Substitutions in an antibody Fv against a Microviridae nonstructural protein

The surface that the antibody covered was made of strands and their adjoining loops, together with parts of two helices. It presented aliphatic and aromatic side chains interspersed with charged and polar groups. It belonged to a nonstructural protein from unclassified Microviridae, and the sequence used may represent a single domain.

Target: MKHAVFSVRDTCVGSFLLPMFFQNGAAAVRALGDAVNRPDKDNNFHQHPEHYQLYRVGDFDDETGMLESQVPEFLVDCQSLVR

Starting design: VH: EVQLQESGPSLVKPSQTLSLTCSVTGDSVSDSVWSWIRKFPGNKLEYMGYIHLLGKASYHPSLKSRISITRDTSKNQYYLQLNSVTTEDTATYYCASGSFEVWGAGTTVTVSS VL: DIVLTQSPATLSVTPGDSVSLSCRASQSVFNSVHWYQQKSHESPRLLIKYASFRASGIPSRFSGSGSGTDFTLSINSVETEDFGMYFCQQLNRLPFTFGGGTKLEIK

Modelled complex:
Amino acid sequence: MKHAVFSVRDTCVGSFLLPMFFQNGAAAVRALGDAVNRPDKDNNFHQHPEHYQLYRVGDFDDETGMLESQVPEFLVDCQSLVR
Amino acid sequence: EVQLQESGPSLVKPSQTLSLTCSVTGDSVSDSVWSWIRKFPGNKLEYMGYIHLLGKASYHPSLKSRISITRDTSKNQYYLQLNSVTTEDTATYYCASGSFEVWGAGTTVTVSS
Amino acid sequence: DIVLTQSPATLSVTPGDSVSLSCRASQSVFNSVHWYQQKSHESPRLLIKYASFRASGIPSRFSGSGSGTDFTLSINSVETEDFGMYFCQQLNRLPFTFGGGTKLEIK
């Protein structure tokens, strides 16, 4: 079974954070939305949502152990997830 | 394969609302990011905004006061609404996938009295 | 907004020539640049993603390079179907912006 792999890009440095697994893109967007709206002062997604973007970056096959990369596909900017 | 097709009026009068439809086939409108882009006379392209997988939109700041991007999952369509148009909104309007790999054919809209 | 400046505005070549098209950003966009071809009466066609990755179905004669502020689209041995407009786009920061284009025309 293949699992979708996602990462958040920090647009101030042009690099991707450590990858994450979600069932699909909607689940990833929903989870990131919750993180953006958590009001902790140490939460950079909440403090600076305009700096972060969510991408789909690949798949992981749990039968073969293979990671399959893709050219990153933009899904959402974090500012659009502010409630 | 995913296909996009714009539809709507080719002529709109100043101060009216421009309404365009993008019909999506080969994918669910709720499963991807979808964008609107326009090309002005003189070959200037402008990214207008997008709607994400949970149905909320993000807009170009210069348009934010008069633009709306929405979708209808039952019809598998997404929409552009641009209020209070002027002759400066005359352009060819494109719908496109969020990866920019799939574009509609484009629809030319002229804003004129 | 991040401004992209494309040069030259027009490039006249004979089929078989190799060419390079320039896109310069007003601030760093890292590798977040796409390249498009647009022929008359057609929609834009994505050629290159993220500075250097060919999009699906794009011939290998198209290649991209660069990072930061300077980007190049190269076409090895131009074919007759390659004539048209070429645009760059930055995707580092919203609003995403496009360059003014380079017209590739037959000499």

All structures and effects on binding were computed, not measured, and may be mistaken. Antibody residues are marked HC (heavy chain) or LC (light chain) and numbered sequentially along each chain, without an antibody numbering scheme; unmarked residues belong to the target. Each round was compared with the working design, the best one found up to that point.

1. LC F30E replaced a CDR-L1 phenylalanine that lay against target C12, V13 and G14. The substitution was predicted to impair binding severely and was dropped. Glutamate reached only G14. The likely cost was the exchange of a broad nonpolar face for a carboxylate, which prefers water to such a patch.

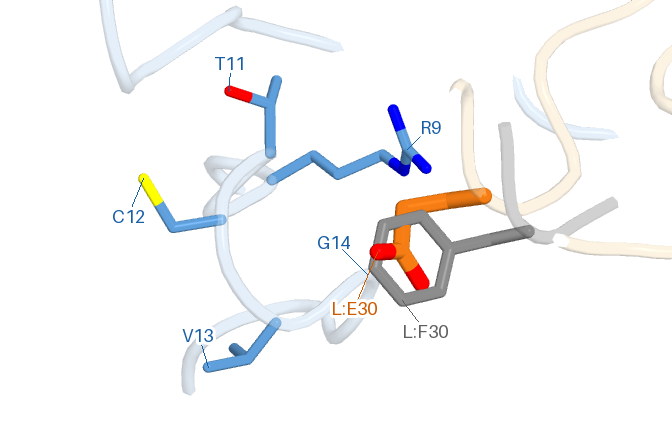
LC F30E near target R9 and T11 to G14, with the old side chain in gray, the new one in orange and target residues in blue. These views use one predicted model apiece and draw its polar contacts as dashes; some don't hold up in repeat predictions, and the text doesn't count them.

2. LC L94P changed a CDR-L3 leucine that rested on target D77. The variant ranked worse and was set aside. Proline still touched D77, but HC K56 lost its hydrogen bond to the S80 backbone and LC K49 left V71. Proline restricts the backbone, so a shift in the loop may have altered the wider fit.

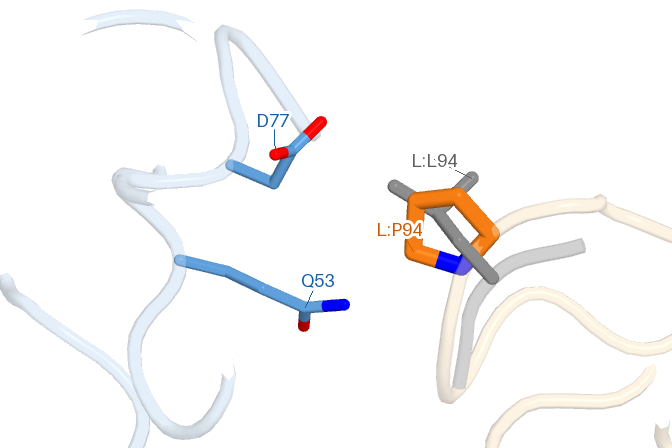
LC L94P with target Q53 and D77.

3. In CDR-H2, HC L53T replaced a leucine that covered G25 and A26 on a target helix. A weaker binder was expected, and leucine stayed. Threonine touched A26 alone, probably because its shorter, partly polar side chain could not span both small residues.

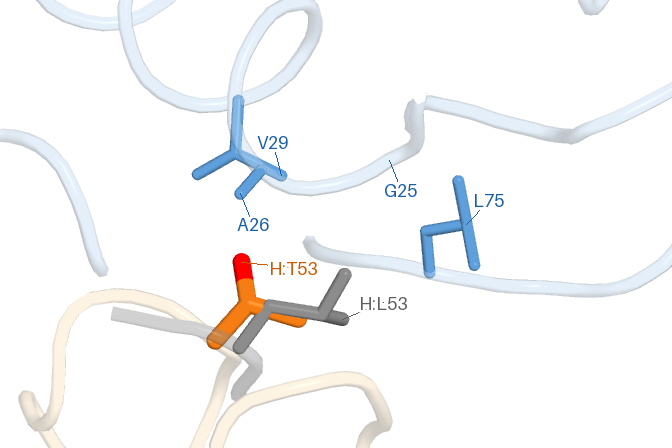
HC L53T with target G25, A26, V29 and L75.

4. LC A55V enlarged a CDR-L2 alanine that had no lasting contact with the target. It was predicted to improve binding and entered the working design. Valine made no lasting contact either, and HC K56 lost its hold on S80 and V82. The contacts did not explain the gain, which may have arisen within the antibody.

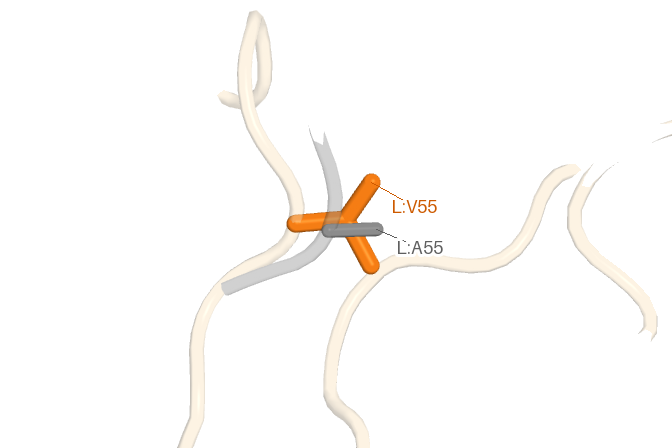
LC A55V, with no target residue near enough to be drawn.

5. HC L54V, HC K56R and HC S99A were made together. The leucine had touched target A26, V29 and R30, whereas the lysine and serine had no steady partners. The combination ranked worse and was discarded. Valine kept only V29, arginine hydrogen-bonded to the backbone from S80 to V82 and leaned on L81, and alanine met E73. Lost coverage of the helix may have outweighed these additions, although no substitution was tested separately.

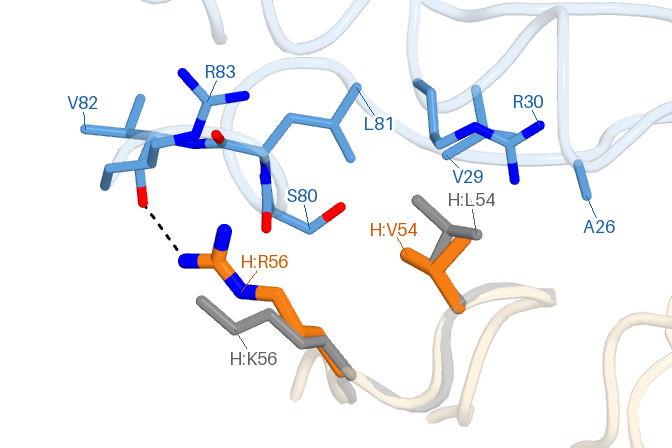
HC L54V and HC K56R with target A26, V29, R30 and S80 to R83.

6. LC N92T altered a CDR-L3 asparagine that hydrogen-bonded to target R9 through its side chain and to Q53 through its backbone. By the model, the variant was less likely to bind, and it was not kept. Threonine retained only the backbone bond. LC N31 took up a bond to R9, but apparently could not make up for the lost amide.

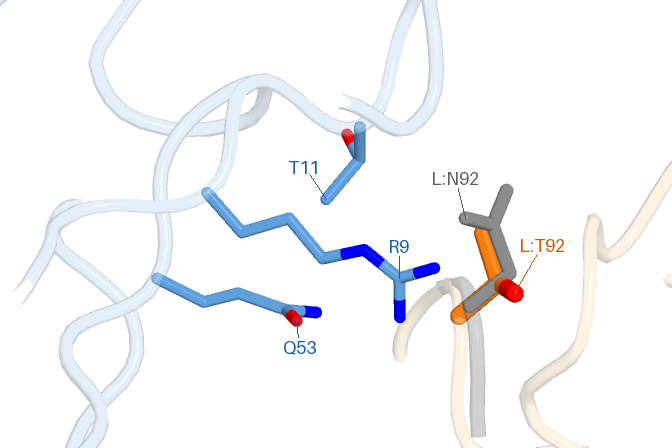
LC N92T with target R9, T11 and Q53.

7. This round combined HC V33A, LC V29P and LC Y50R. The first valine had rested on target L75, the second had grazed R9, and the tyrosine had touched V71 and hydrogen-bonded to the P72 backbone. The ranking was about the same, so the working design stood. Alanine and proline kept their predecessors' contacts. Arginine lay along F16, V71 and P72, but lost the hydrogen bond and brought its positive charge close to that of R9. Gains and losses may have cancelled.

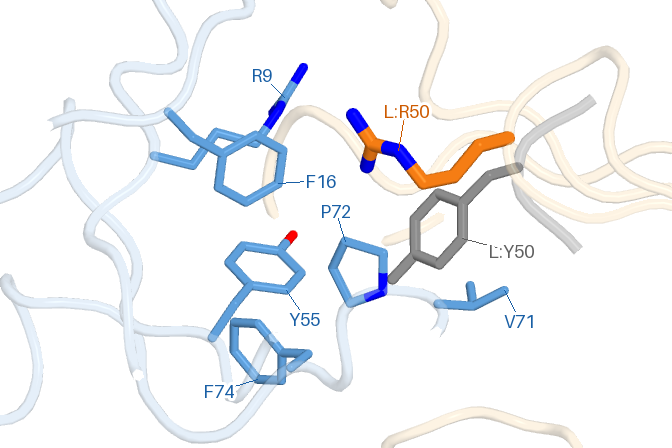
LC Y50R with target R9, F16, Y55, V71, P72 and F74.

8. HC Y50L removed a CDR-H2 tyrosine that pressed on target F74 and V76 and hydrogen-bonded to both the backbone and the side chain of D77. Binding was predicted to be impaired, and tyrosine remained. Leucine held only F74, and HC S58 also lost its bond to D77, though HC K56 regained S80 and V82. The site appeared to need both the reach of the ring and its hydroxyl.

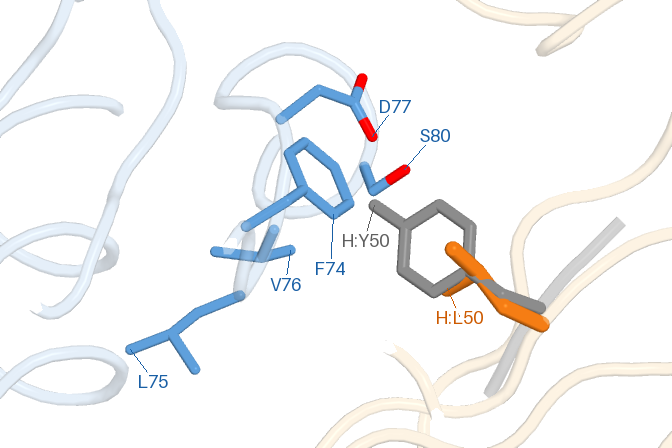
HC Y50L with target F74 to D77 and S80.

9. HC L53P, LC F53T and LC N92Y changed residues that had touched, respectively, target G25 and A26, V71, and R9 and Q53. The variant ranked far worse and was abandoned. Proline shifted to A26 and V29, and threonine stayed on V71. Tyrosine lay against R9 and T11 and bonded to the T11 backbone, but the hydrogen bond to R9 disappeared. LC F30 also lost C12, and HC L54 lost A26. Crowding by the new ring was plausible, but the blame could not be divided.

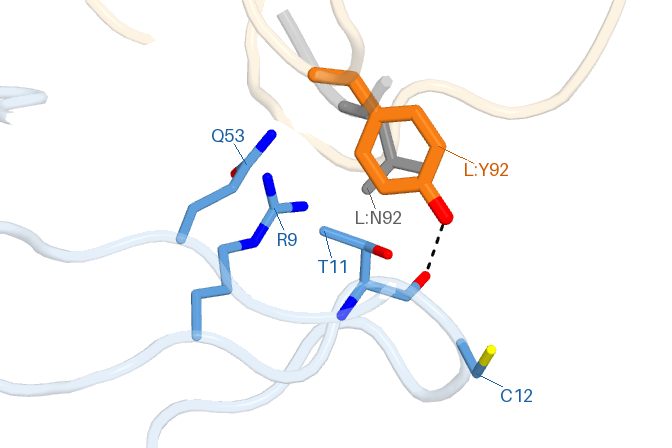
LC N92Y with target R9, T11, C12 and Q53.

10. LC F96W enlarged a CDR-L3 aromatic residue that sat against target F74. The result was expected to be a stronger binder and became the working design. Tryptophan had the same partner, while HC L53 slipped off A26. The larger indole probably filled the space beside F74 more completely.

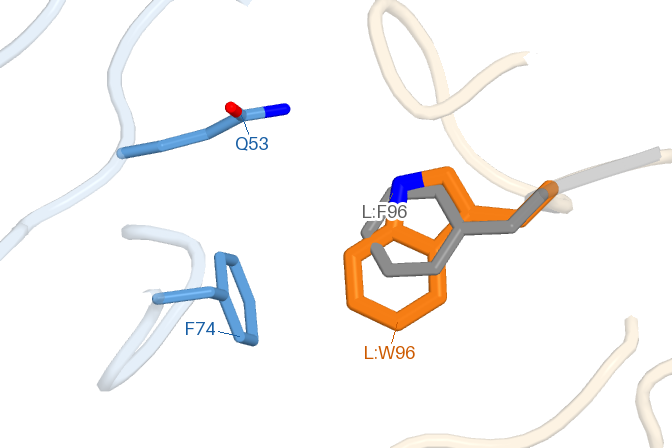
LC F96W with target Q53 and F74.

11. HC L54V and LC N92Y were joined by the reversion LC W96F. The leucine had covered target A26, V29 and R30, the asparagine had bonded to R9 and Q53, and the tryptophan had met F74. The set was predicted to impair binding greatly and was rejected. Valine lost R30, and phenylalanine remained on F74. As in round 9, tyrosine packed against R9 and T11 while LC F30 lost C12. That repetition suggested interference from the tyrosine, though giving up tryptophan probably contributed too.

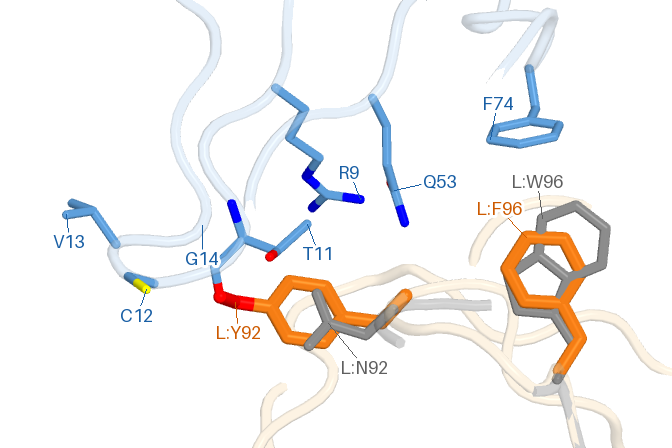
LC N92Y and LC W96F with target R9, T11 to G14, Q53 and F74.

12. LC F30T put a small polar residue in place of the ring lying across target C12, V13 and G14. The model judged this variant less likely to bind, and phenylalanine was retained. Threonine touched G14 and hydrogen-bonded to R9, but left C12 and V13 uncovered. The new bond seemed a poor trade for that packing.

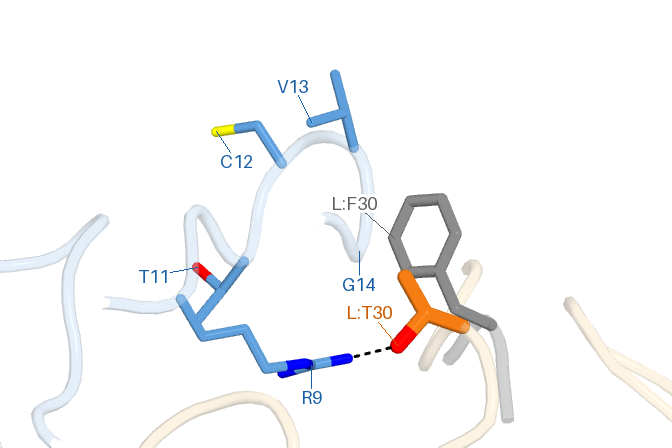
LC F30T with target R9 and T11 to G14.

13. HC L53A, HC S58A and LC L94P replaced a leucine on target G25, a serine hydrogen-bonded to D77 and another leucine resting on D77. A much weaker binder was expected, and none was adopted. HC A53 touched A26 instead of G25, while HC A58 and LC P94 merely brushed D77. The proline had already ranked worse alone, and loosening two contacts with D77 at once may have deepened the loss.

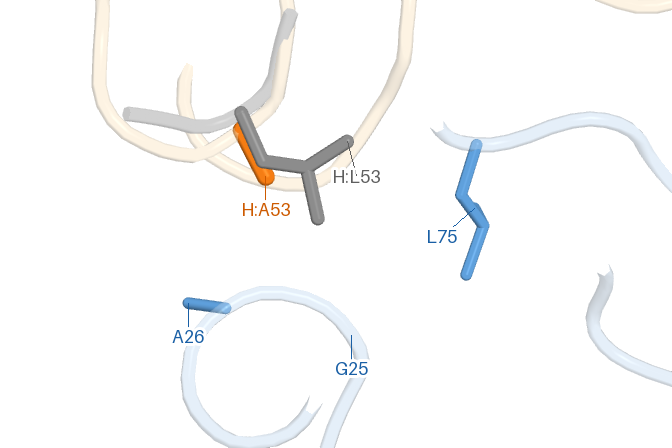
HC L53A with target G25, A26 and L75.

14. LC Y50L replaced the CDR-L2 tyrosine that covered target V71 and P72 and bonded to the P72 backbone. Predicted binding was essentially unchanged, and the working design kept tyrosine. Leucine preserved both packing contacts without the hydrogen bond. Together with round 7, this suggested that covering these residues mattered more than the hydroxyl did.

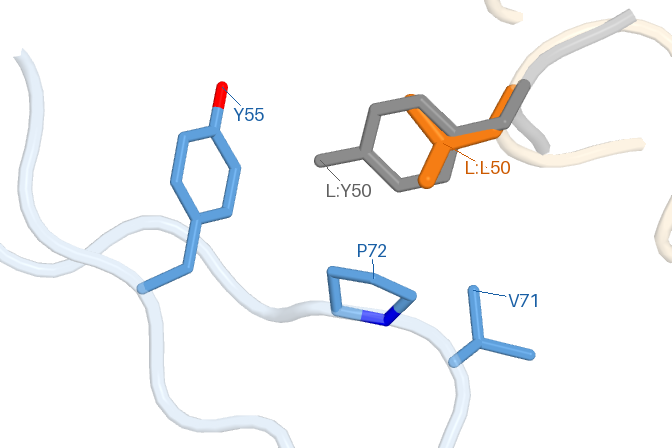
LC Y50L with target Y55, V71 and P72.

15. LC F30D placed aspartate where phenylalanine had packed against target C12, V13 and G14. It ranked far worse and went no further. Aspartate formed a salt bridge with R9 but lost all of the ring's contacts. Every replacement here had uncovered C12 and V13, and the acids fared worst, perhaps because a charge is especially costly to shield from water.

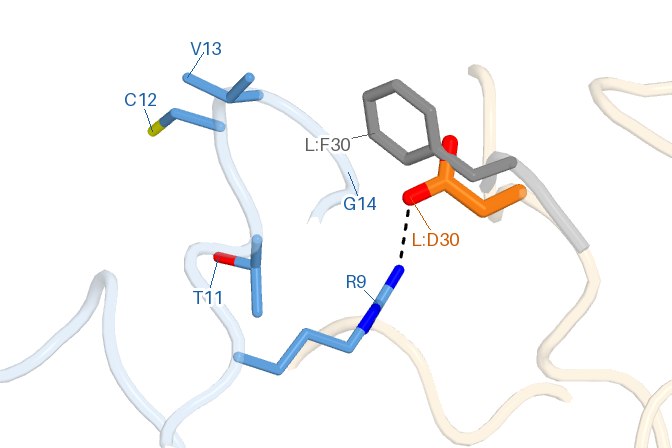
LC F30D with target R9 and T11 to G14.

16. HC V33P, LC F53T and LC L94M altered residues lying on target L75, V71 and D77, respectively. The combination was predicted to improve binding, and all three were carried forward. Proline, in CDR-H1, touched F74 as well as L75; threonine only grazed V71; and methionine stayed on D77. HC K56 regained a bond to the V82 backbone. Added packing on F74 was a plausible reason, but no substitution was isolated.

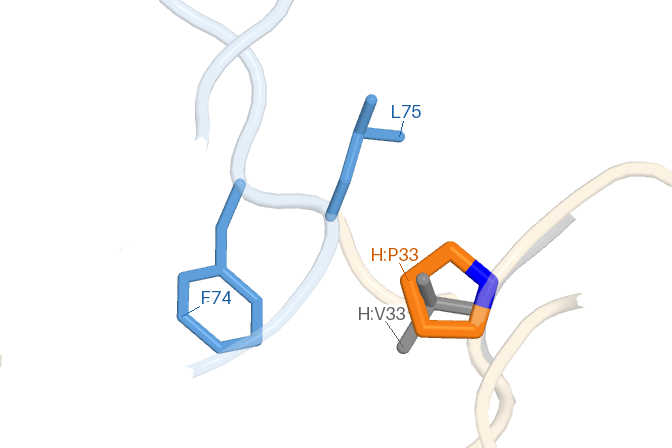
HC V33P with target F74 and L75.

17. LC N92S shortened the asparagine, which by then hydrogen-bonded to the target T11 backbone as well as to R9 and Q53. The variant was expected to bind more weakly, so asparagine stayed. Serine kept only the backbone bond to Q53. Like threonine, it seemed too short to do the work of the amide.

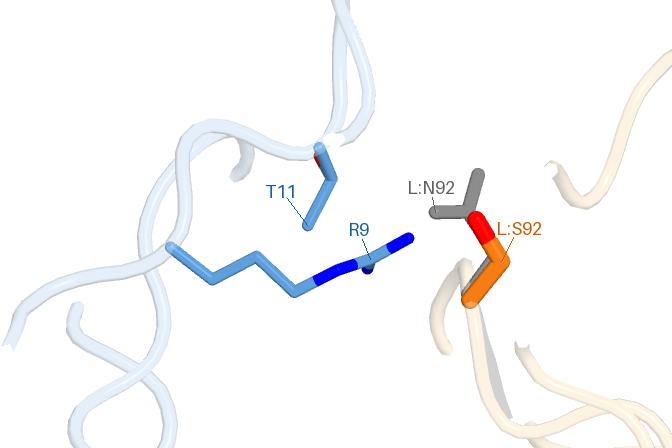
LC N92S with target R9 and T11.

18. HC S58R lengthened a CDR-H2 serine that now only skimmed target D77 and S80. It ranked about level with the working design and was not adopted. Arginine lay against D77 and Q79 and formed a salt bridge with D77, while HC Y50 gained a bond to S80. The cost of desolvating and ordering a long charged side chain may have offset these contacts.

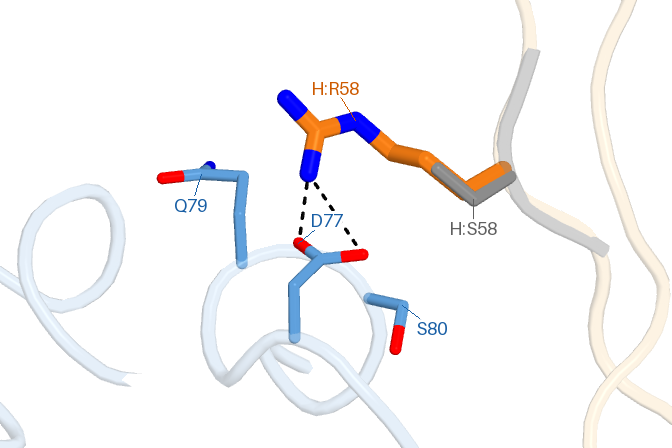
HC S58R with target D77, Q79 and S80.

The best design overall was that of round 16, which carried HC V33P, LC F53T, LC A55V, LC L94M and LC F96W. It ranked far better than the starting design, and its interface was predicted with confidence.

Final design: VH: EVQLQESGPSLVKPSQTLSLTCSVTGDSVSDSPWSWIRKFPGNKLEYMGYIHLLGKASYHPSLKSRISITRDTSKNQYYLQLNSVTTEDTATYYCASGSFEVWGAGTTVTVSS VL: DIVLTQSPATLSVTPGDSVSLSCRASQSVFNSVHWYQQKSHESPRLLIKYASTRVSGIPSRFSGSGSGTDFTLSINSVETEDFGMYFCQQLNRMPWTFGGGTKLEIK

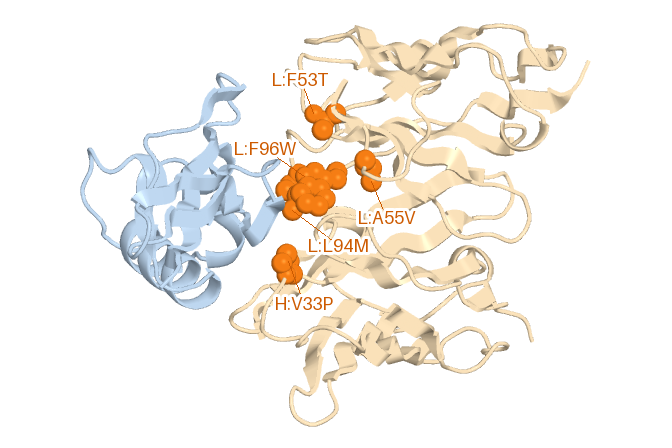
The final complex, with the target in pale blue, the antibody in pale orange and the side chains that differ from the start as orange spheres.

The predictions favored generous packing around target F74 and L75, supplied by LC W96, HC Y50 and HC P33, the last supported only as part of a combination. They also favored an aromatic face at LC 30 over C12 to G14, a tyrosine at HC 50 to hydrogen-bond with D77, and an asparagine at LC 92 to reach R9 and T11. The helix bearing G25 to R30 appeared to suit full-length leucines at HC 53 and, on evidence from combinations only, HC 54. Methionine at LC 94 fitted beside D77, and valine at LC 55 was favored without any steady target contact. LC 50 and HC 58 were more tolerant.

The predictions argued against small polar or acidic residues at LC 30, threonine at HC 53, leucine at HC 50 and proline at LC 94. At LC 92 they disfavored serine and threonine and, less certainly, tyrosine. New salt bridges to R9 or D77 brought no predicted gain, and keeping existing packing and hydrogen bonds generally fared better than trading them for a charged pair.